# Reading a nanobody interface, mutant by mutant

The target is a bacterial protein-L-isoaspartate O-methyltransferase.

Target sequence: MTELLTLTPESRVLEIGTGSGYQTAILAHLVHHVCSVERIKSLQWQARRRLKQLDLHNVSTRHGDGWQGWQARAPFDAIIVTAAPPEIPTALLAQLDDEGVLVLPVGEEHQFLKRIRRRGNEFIIDTVEAVRFVPLVKGGAGLRPGLFQVFFA

Starting nanobody, numbered sequentially along the chain: EVQLVESGGGVVQPGGSLRLSCAASGFTFSRYSMEWVRQAPGKGPEWVSSILADGTRKVYADSVKGRFTISRDNSKNTLYLQMNSLRPEDTALYYCARGSGGDGIRIPNGPDYSSQGTLVTVSS

The predicted pose of the binder on its target:
Amino acid sequence: MTELLTLTPESRVLEIGTGSGYQTAILAHLVHHVCSVERIKSLQWQARRRLKQLDLHNVSTRHGDGWQGWQARAPFDAIIVTAAPPEIPTALLAQLDDEGVLVLPVGEEHQFLKRIRRRGNEFIIDTVEAVRFVPLVKGGAGLRPGLFQVFFA
Amino acid sequence: EVQLVESGGGVVQPGGSLRLSCAASGFTFSRYSMEWVRQAPGKGPEWVSSILADGTRKVYADSVKGRFTISRDNSKNTLYLQMNSLRPEDTALYYCARGSGGDGIRIPNGPDYSSQGTLVTVSS
Repeated sequence: MTELLTLTPESRVLEIGTGSGYQTAILAHLVHHVCSVERIKSLQWQARRRLKQLDLHNVSTRHGDGWQGWQARAPFDAIIVTAAPPEIPTALLAQLDDEGVLVLPVGEEHQFLKRIRRRGNEFIIDTVEAVRFVPLVKGGAGLRPGLFQVFFA
Repeated sequence: EVQLVESGGGVVQPGGSLRLSCAASGFTFSRYSMEWVRQAPGKGPEWVSSILADGTRKVYADSVKGRFTISRDNSKNTLYLQMNSLRPEDTALYYCARGSGGDGIRIPNGPDYSSQGTLVTVSS
């Protein structure tokens, strides 16, 4: 997944689904800055603590709705999503910088990894492979699939 | 009731151009993203392109990048596909489809057509 993003040490990256912070830490060693969004507040706090213990100063974490990205820190050179929405969130497309790359699983019962490249107001989609990720749930009331997701992802 | 009527298909030589139209009725066209899907003989449906409700962003399959342009005219409830530099592998039945009315872009992974389509044949 990470190799699909075309990352450089100058890259500004948005990660949707902080989880344990493991992938976040890997990204932080590769790029200029990582902004990471986690739907489940307790997971976001735990990941933030771990990232501080690792002395990673180029990471920002936020408790929020992954469908909305992180508009205040946009645009991003790359966006990686670690849970599968049924559709491509339009907010994430809007938050890509020109020439930026979004990598995400898309689908419900049948999920495919997509790589999306921005060219101005146009976006080019490659289908990479069939995959199985936990669902990307919008913010709001309901079950806590992010907590379930962390235990099994 | 939702109705989508495609037109503009035909027979064209490789390297030629066609412009497809899709007339929409029975829903608030300007609130929905719209999609073009094609089905080649003996194959399953293949998503081609999508356009956001306000026309500000356009999404393309890699196979048509740089050759096809999606557009819409919300005042006429019409979706378009300008197809340039046509190749024999573009031969297919082309359908339009209503996409999402929300904050996502639907990319179909299986059969998803609600209309008769318009046939494009690219043959020398």

All structures here are predictions, and every effect on binding is computed from them rather than measured.

## 1. What does arginine 57 to histidine do?

The mutant ranks better and becomes the parent. In the binder's CDR2 loop, Arg57 rests against the target's Ala94 and Phe123, but its positive charge lies near the target's Arg118. The mostly neutral histidine keeps the packing and adds the target's Asn121. Relief from charge repulsion probably contributes to the gain.

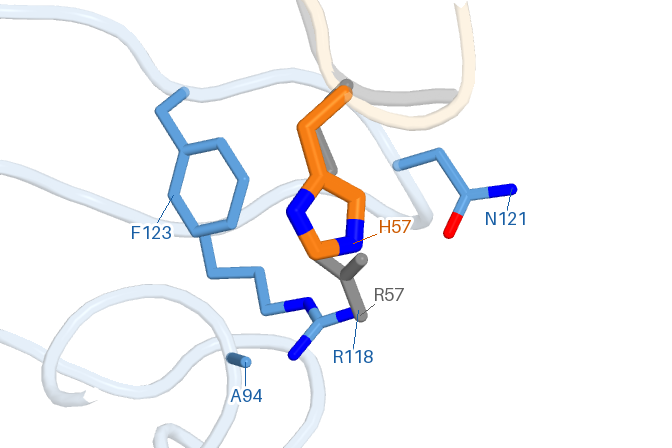
Arginine 57 (gray) to histidine (orange), with the target's Ala94, Arg118, Asn121 and Phe123 in blue. Dashes in these pictures mark polar contacts in a single prediction; the text counts only contacts that most of the models share.

## 2. How does valine 59 to alanine fare?

Predicted affinity decreases, so valine stays. Val59, also in CDR2, touches the target's Phe123 and Ile125, while alanine reaches only Ile125. Elsewhere, the binder's His57 loses the target's Ala94, and the binder's Ile105 gains the target's Leu93. A methyl group seems too small to cover this hydrophobic face of the strand.

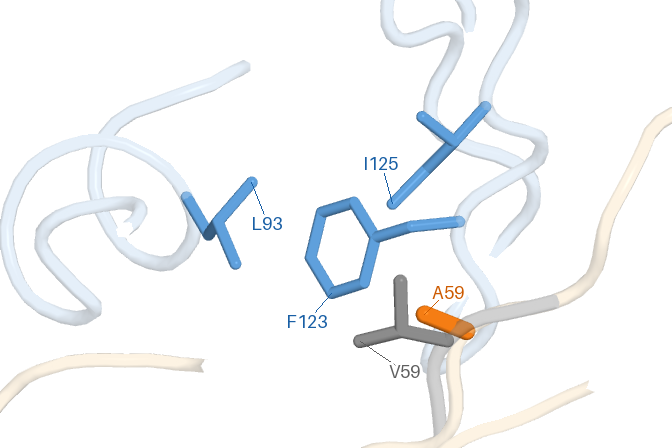
Valine 59 to alanine, with the target's Leu93, Phe123 and Ile125.

## 3. What about arginine 31 to lysine with histidine 57 to isoleucine?

The pair is predicted to be beneficial, and both mutations are carried forward. Binder position 31, in CDR1, has no lasting target contact before or after. Ile57 keeps the target's Phe123 and trades Ala94 and Asn121 for the helix residue Leu93. This hydrophobic pairing is a plausible cause, although the mutant does not separate the two mutations.

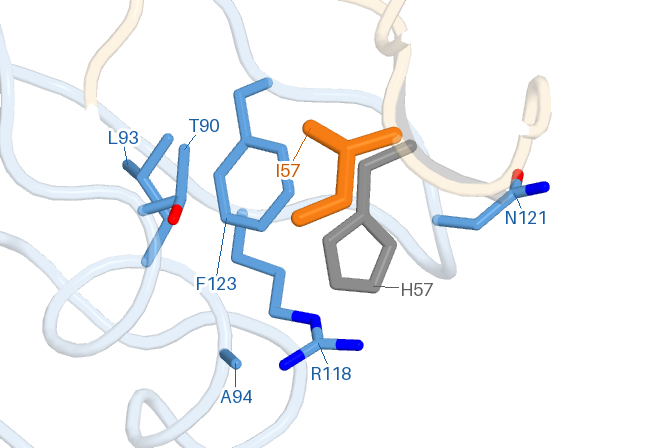
Histidine 57 to isoleucine, with the target's Leu93, Ala94, Asn121 and Phe123.

## 4. What follows from leucine 52 to serine?

The ranking hardly moves, and the parent keeps leucine. Serine gives up this CDR2 position's contact with the target's Thr90, and the binder's Ile57 shifts from the target's Leu93 onto Thr90. The binder's Ile107 also gains the target's Ile125, while binder Lys58 loses its backbone hydrogen bond to target Asn121. These gains and losses may cancel.

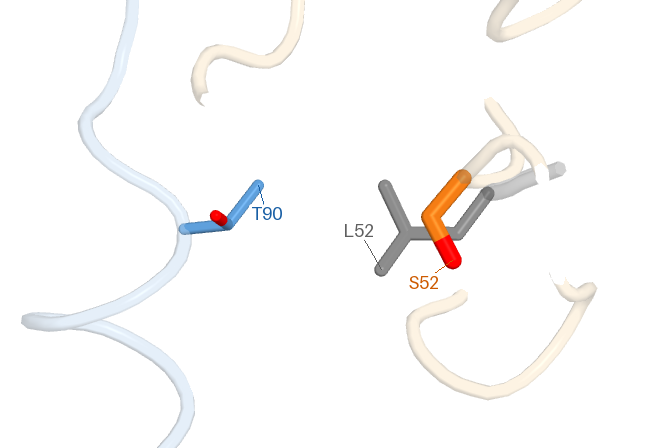
Leucine 52 to serine, beside the target's Thr90.

## 5. How does isoleucine 105 to phenylalanine compare?

It ranks worse and is dropped. The binder's Ile105 forms a backbone hydrogen bond with Ile88 in a target loop and leans on Thr90 in that same loop. Phenylalanine preserves both and also reaches the target's Leu93, so the contacts do not explain the decline. The rigid ring may simply fit less comfortably.

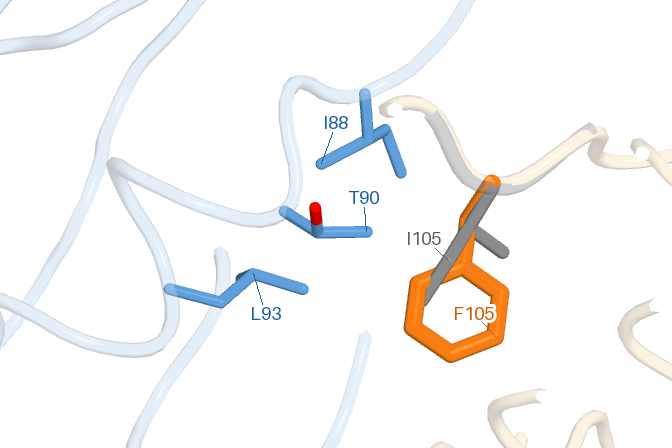
Isoleucine 105 to phenylalanine, with the target's Ile88, Thr90 and Leu93.

## 6. What do lysine 58 to asparagine and aspartate 103 to histidine do together?

They are predicted to be deleterious, and neither is kept. In CDR2, Asn58 retains the backbone hydrogen bonds to the target's Asn121 and Phe123. The binder's His103 still bonds to the target's Thr90, but loses aspartate's contact with Trp67 and its salt bridge to Lys138. Those losses are the likelier cause, though position 58 cannot be excluded.

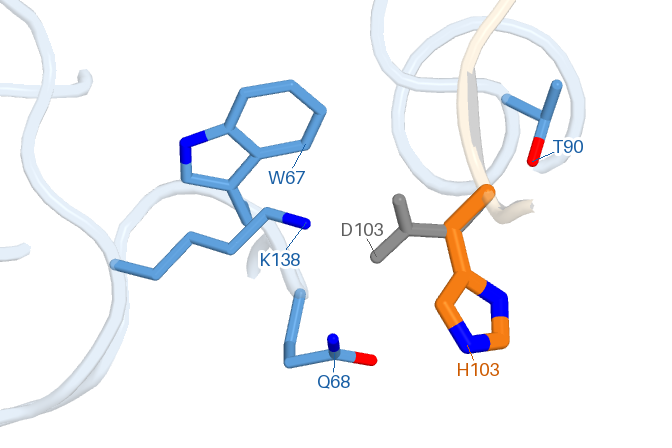
Aspartate 103 to histidine, with the target's Trp67, Gln68, Thr90 and Lys138.

## 7. What about isoleucine 57 to leucine with glycine 104 to valine?

This mutant ranks far worse, so the parent stands. The binder's Ile57 meets the target's Leu93 and Phe123, and the binder's Gly104 grazes the target's Trp67 and the loop from Glu87 to Thr90. Neither replacement holds a consistent contact.

The disruption spreads: binder Asp62 loses its backbone bond to target Ile125, and binder Asp103 loses target Trp67 and a backbone bond to Thr90. Valine may crowd a spot where only glycine fits, but this pair alone cannot establish that.

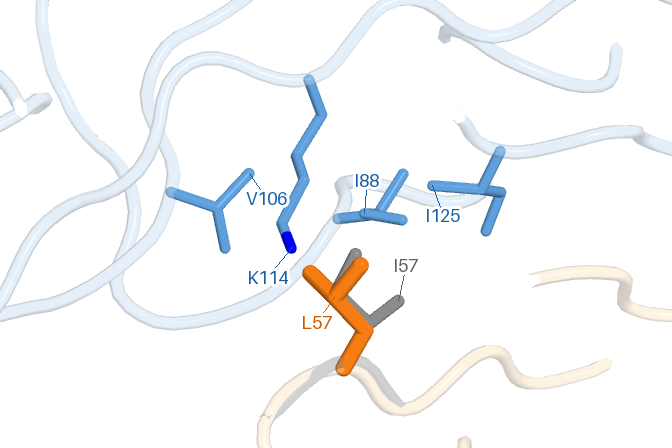
Isoleucine 57 to leucine, with the parent overlaid on the new pose and the target's Ile88, Val106, Lys114 and Ile125 drawn.

## 8. And isoleucine 57 to leucine with glycine 110 to serine?

The combination is predicted to be neutral and is not adopted. Leu57 stays on the target's Phe123 and exchanges Leu93 for Ala94 and Asn121, while binder position 110 has no regular partner either way. Since leucine is tolerated here, Val104 becomes the main suspect in the previous mutant.

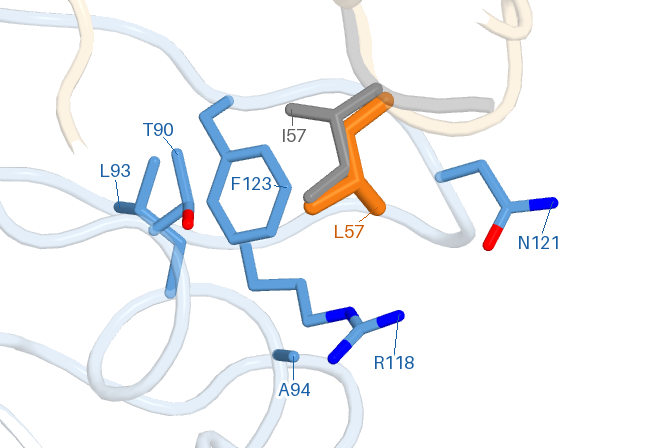
Isoleucine 57 to leucine, with the target's Leu93, Ala94, Asn121 and Phe123.

## 9. What does aspartate 103 to tryptophan change?

Predicted affinity decreases, and aspartate remains. Tryptophan keeps the hydrogen bonds to the target's Thr90 and spreads across Trp67, Gln68 and Lys138, but cannot form a salt bridge with that lysine. As with histidine, the result suggests that negative charge here is worth more than an aromatic surface.

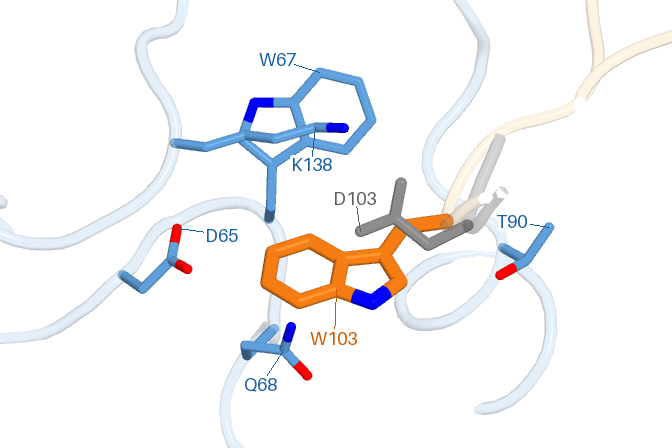
Aspartate 103 to tryptophan, with the target's Trp67, Gln68, Thr90 and Lys138.

## 10. Where does isoleucine 105 to valine rank?

It ranks about level with the parent, which is retained. Valine, one carbon smaller, holds the backbone bond to the target's Ile88 but no longer reaches Thr90. That side-chain contact appears dispensable when the residue is still branched and hydrophobic.

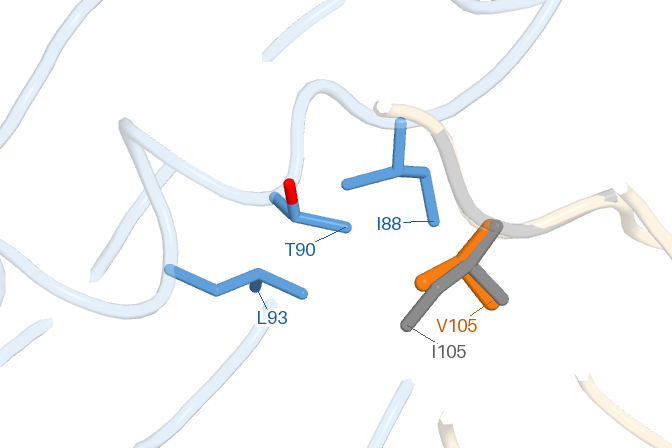
Isoleucine 105 to valine, with the target's Ile88, Thr90 and Leu93.

## 11. What is the effect of lysine 58 to arginine?

Predicted affinity is essentially unchanged, so lysine stays. Arginine maintains the backbone bonds to the target's Asn121 and Phe123 and adds packing and a salt bridge with Glu122. The binder's Tyr60 also gains a hydrogen bond to that glutamate. The new contacts bring no clear benefit, perhaps because pairing charged groups costs them favorable interactions with water.

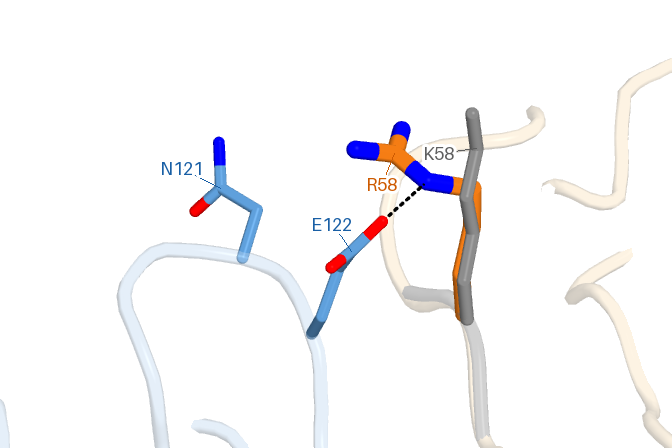
Lysine 58 to arginine, with the target's Asn121 and Glu122.

## 12. How does isoleucine 105 to glutamine fare?

The mutation is predicted to be strongly deleterious and is discarded. The nanobody can no longer be placed reliably on the target, so there are no new contacts to interpret. A polar amide may be a poor substitute for isoleucine's hydrocarbon beside the target's Ile88 and Thr90.

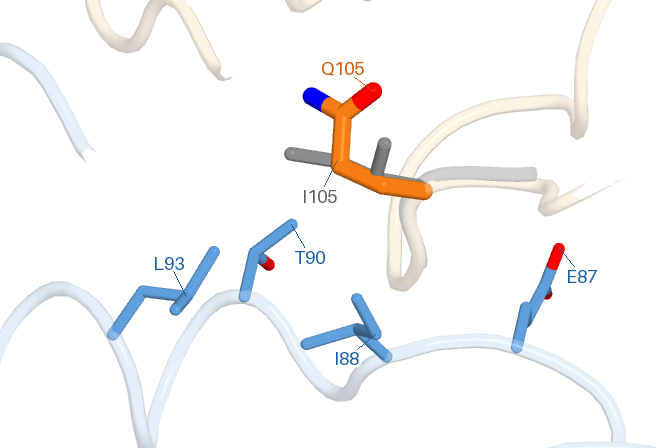
Isoleucine 105 to glutamine, with the target's Glu87, Ile88, Thr90 and Leu93.

## 13. What comes of threonine 56 to arginine?

The mutant ranks about the same, leaving the parent in place. Both residues at this CDR2 position only brush the target's Asn121, so the added length and charge probably have little to act on.

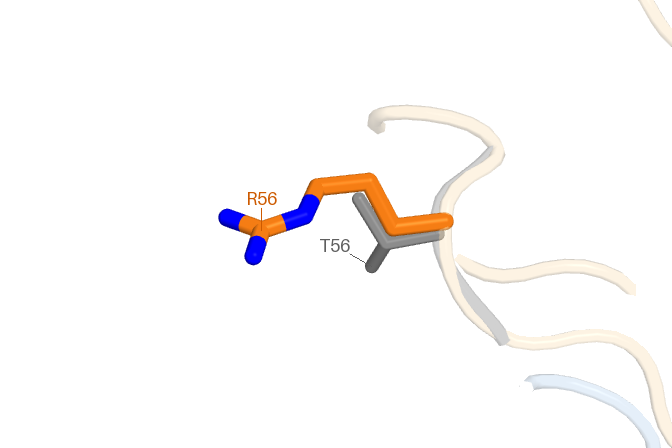
Threonine 56 to arginine, with no target residue near enough to draw.

## 14. What does isoleucine 57 to tyrosine do?

Predicted affinity increases, and this mutant becomes the parent. Tyrosine keeps isoleucine's contacts with the target's Leu93 and Phe123 and adds Ala94 and Asn121. Its broad, uncharged ring appears to span the target's helix and strand more fully than histidine, isoleucine or leucine can.

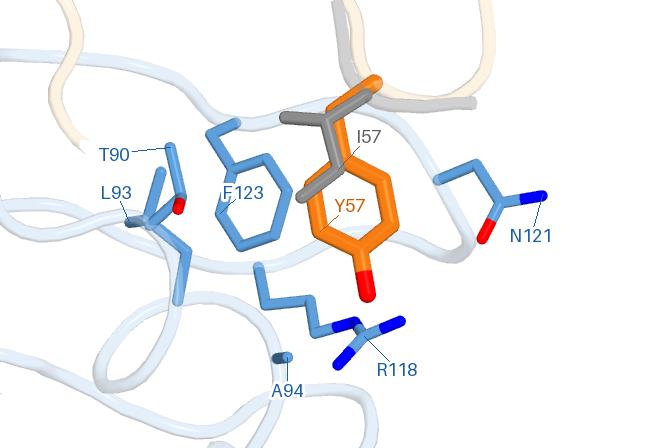
Isoleucine 57 to tyrosine, with the target's Leu93, Ala94, Asn121 and Phe123.

## 15. How does isoleucine 105 to serine compare?

It ranks far worse and is not kept. Isoleucine sits against the target's loop at Ile88 and Thr90, but with serine the modelled complex is too uncertain to read. Serine and glutamine differ in size yet share an outcome, which points to lost hydrophobicity as the likely problem.

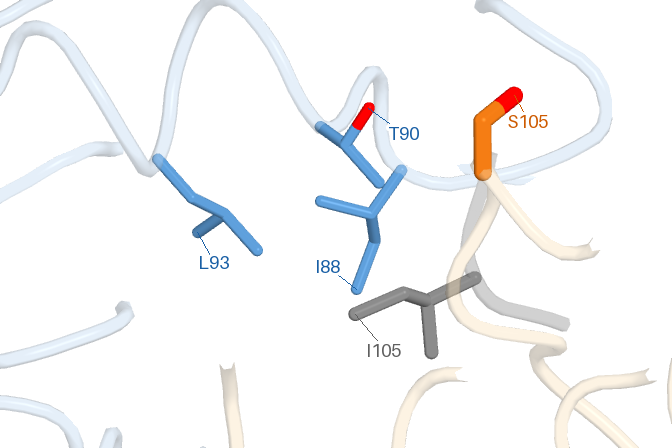
Isoleucine 105 to serine, overlaid on the parent's pose, with the target's Ile88, Thr90 and Leu93.

## What does this target want from a binder?

The best design carries arginine 31 to lysine and arginine 57 to tyrosine. It ranks far better than the start, and its interface is predicted with confidence.

Final sequence: EVQLVESGGGVVQPGGSLRLSCAASGFTFSKYSMEWVRQAPGKGPEWVSSILADGTYKVYADSVKGRFTISRDNSKNTLYLQMNSLRPEDTALYYCARGSGGDGIRIPNGPDYSSQGTLVTVSS

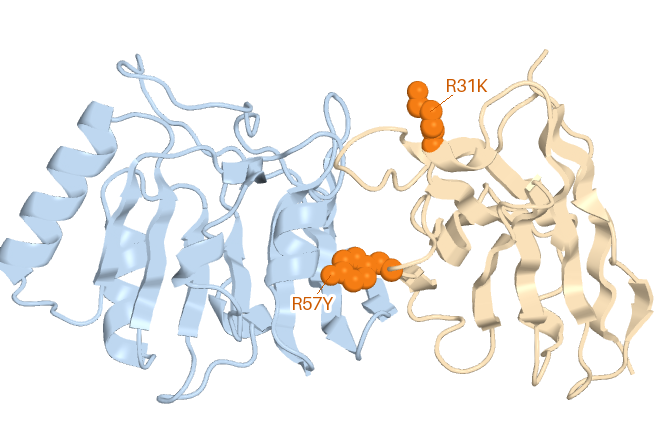
The final complex, with the target in pale blue, the binder in pale orange and the side chains that differ from the start as orange spheres.

The predictions favor a binder that grips two areas. In the first, binder residues Lys58, Tyr60 and Asp62 form backbone hydrogen bonds along the target's Asn121 to Ile125, and Asp62 adds a salt bridge to the target's Arg117. Here the preferred binder side chains are a large, uncharged aromatic at 57 and a hydrophobic residue at 59 big enough to reach the target's Phe123.

In the second, binder residues 100 to 107 follow the target's loop from Glu87 to Thr90. The predictions favor aspartate at 103, facing the target's Lys138, isoleucine or valine at 105, and probably glycine at 104.

The mutations tried singly at binder positions 52, 56 and 58 make little predicted difference. The choices the predictions disfavor are arginine at 57, alanine at 59, losing the charge at 103, probably bulk at 104, and phenylalanine or, above all, a polar side chain at 105.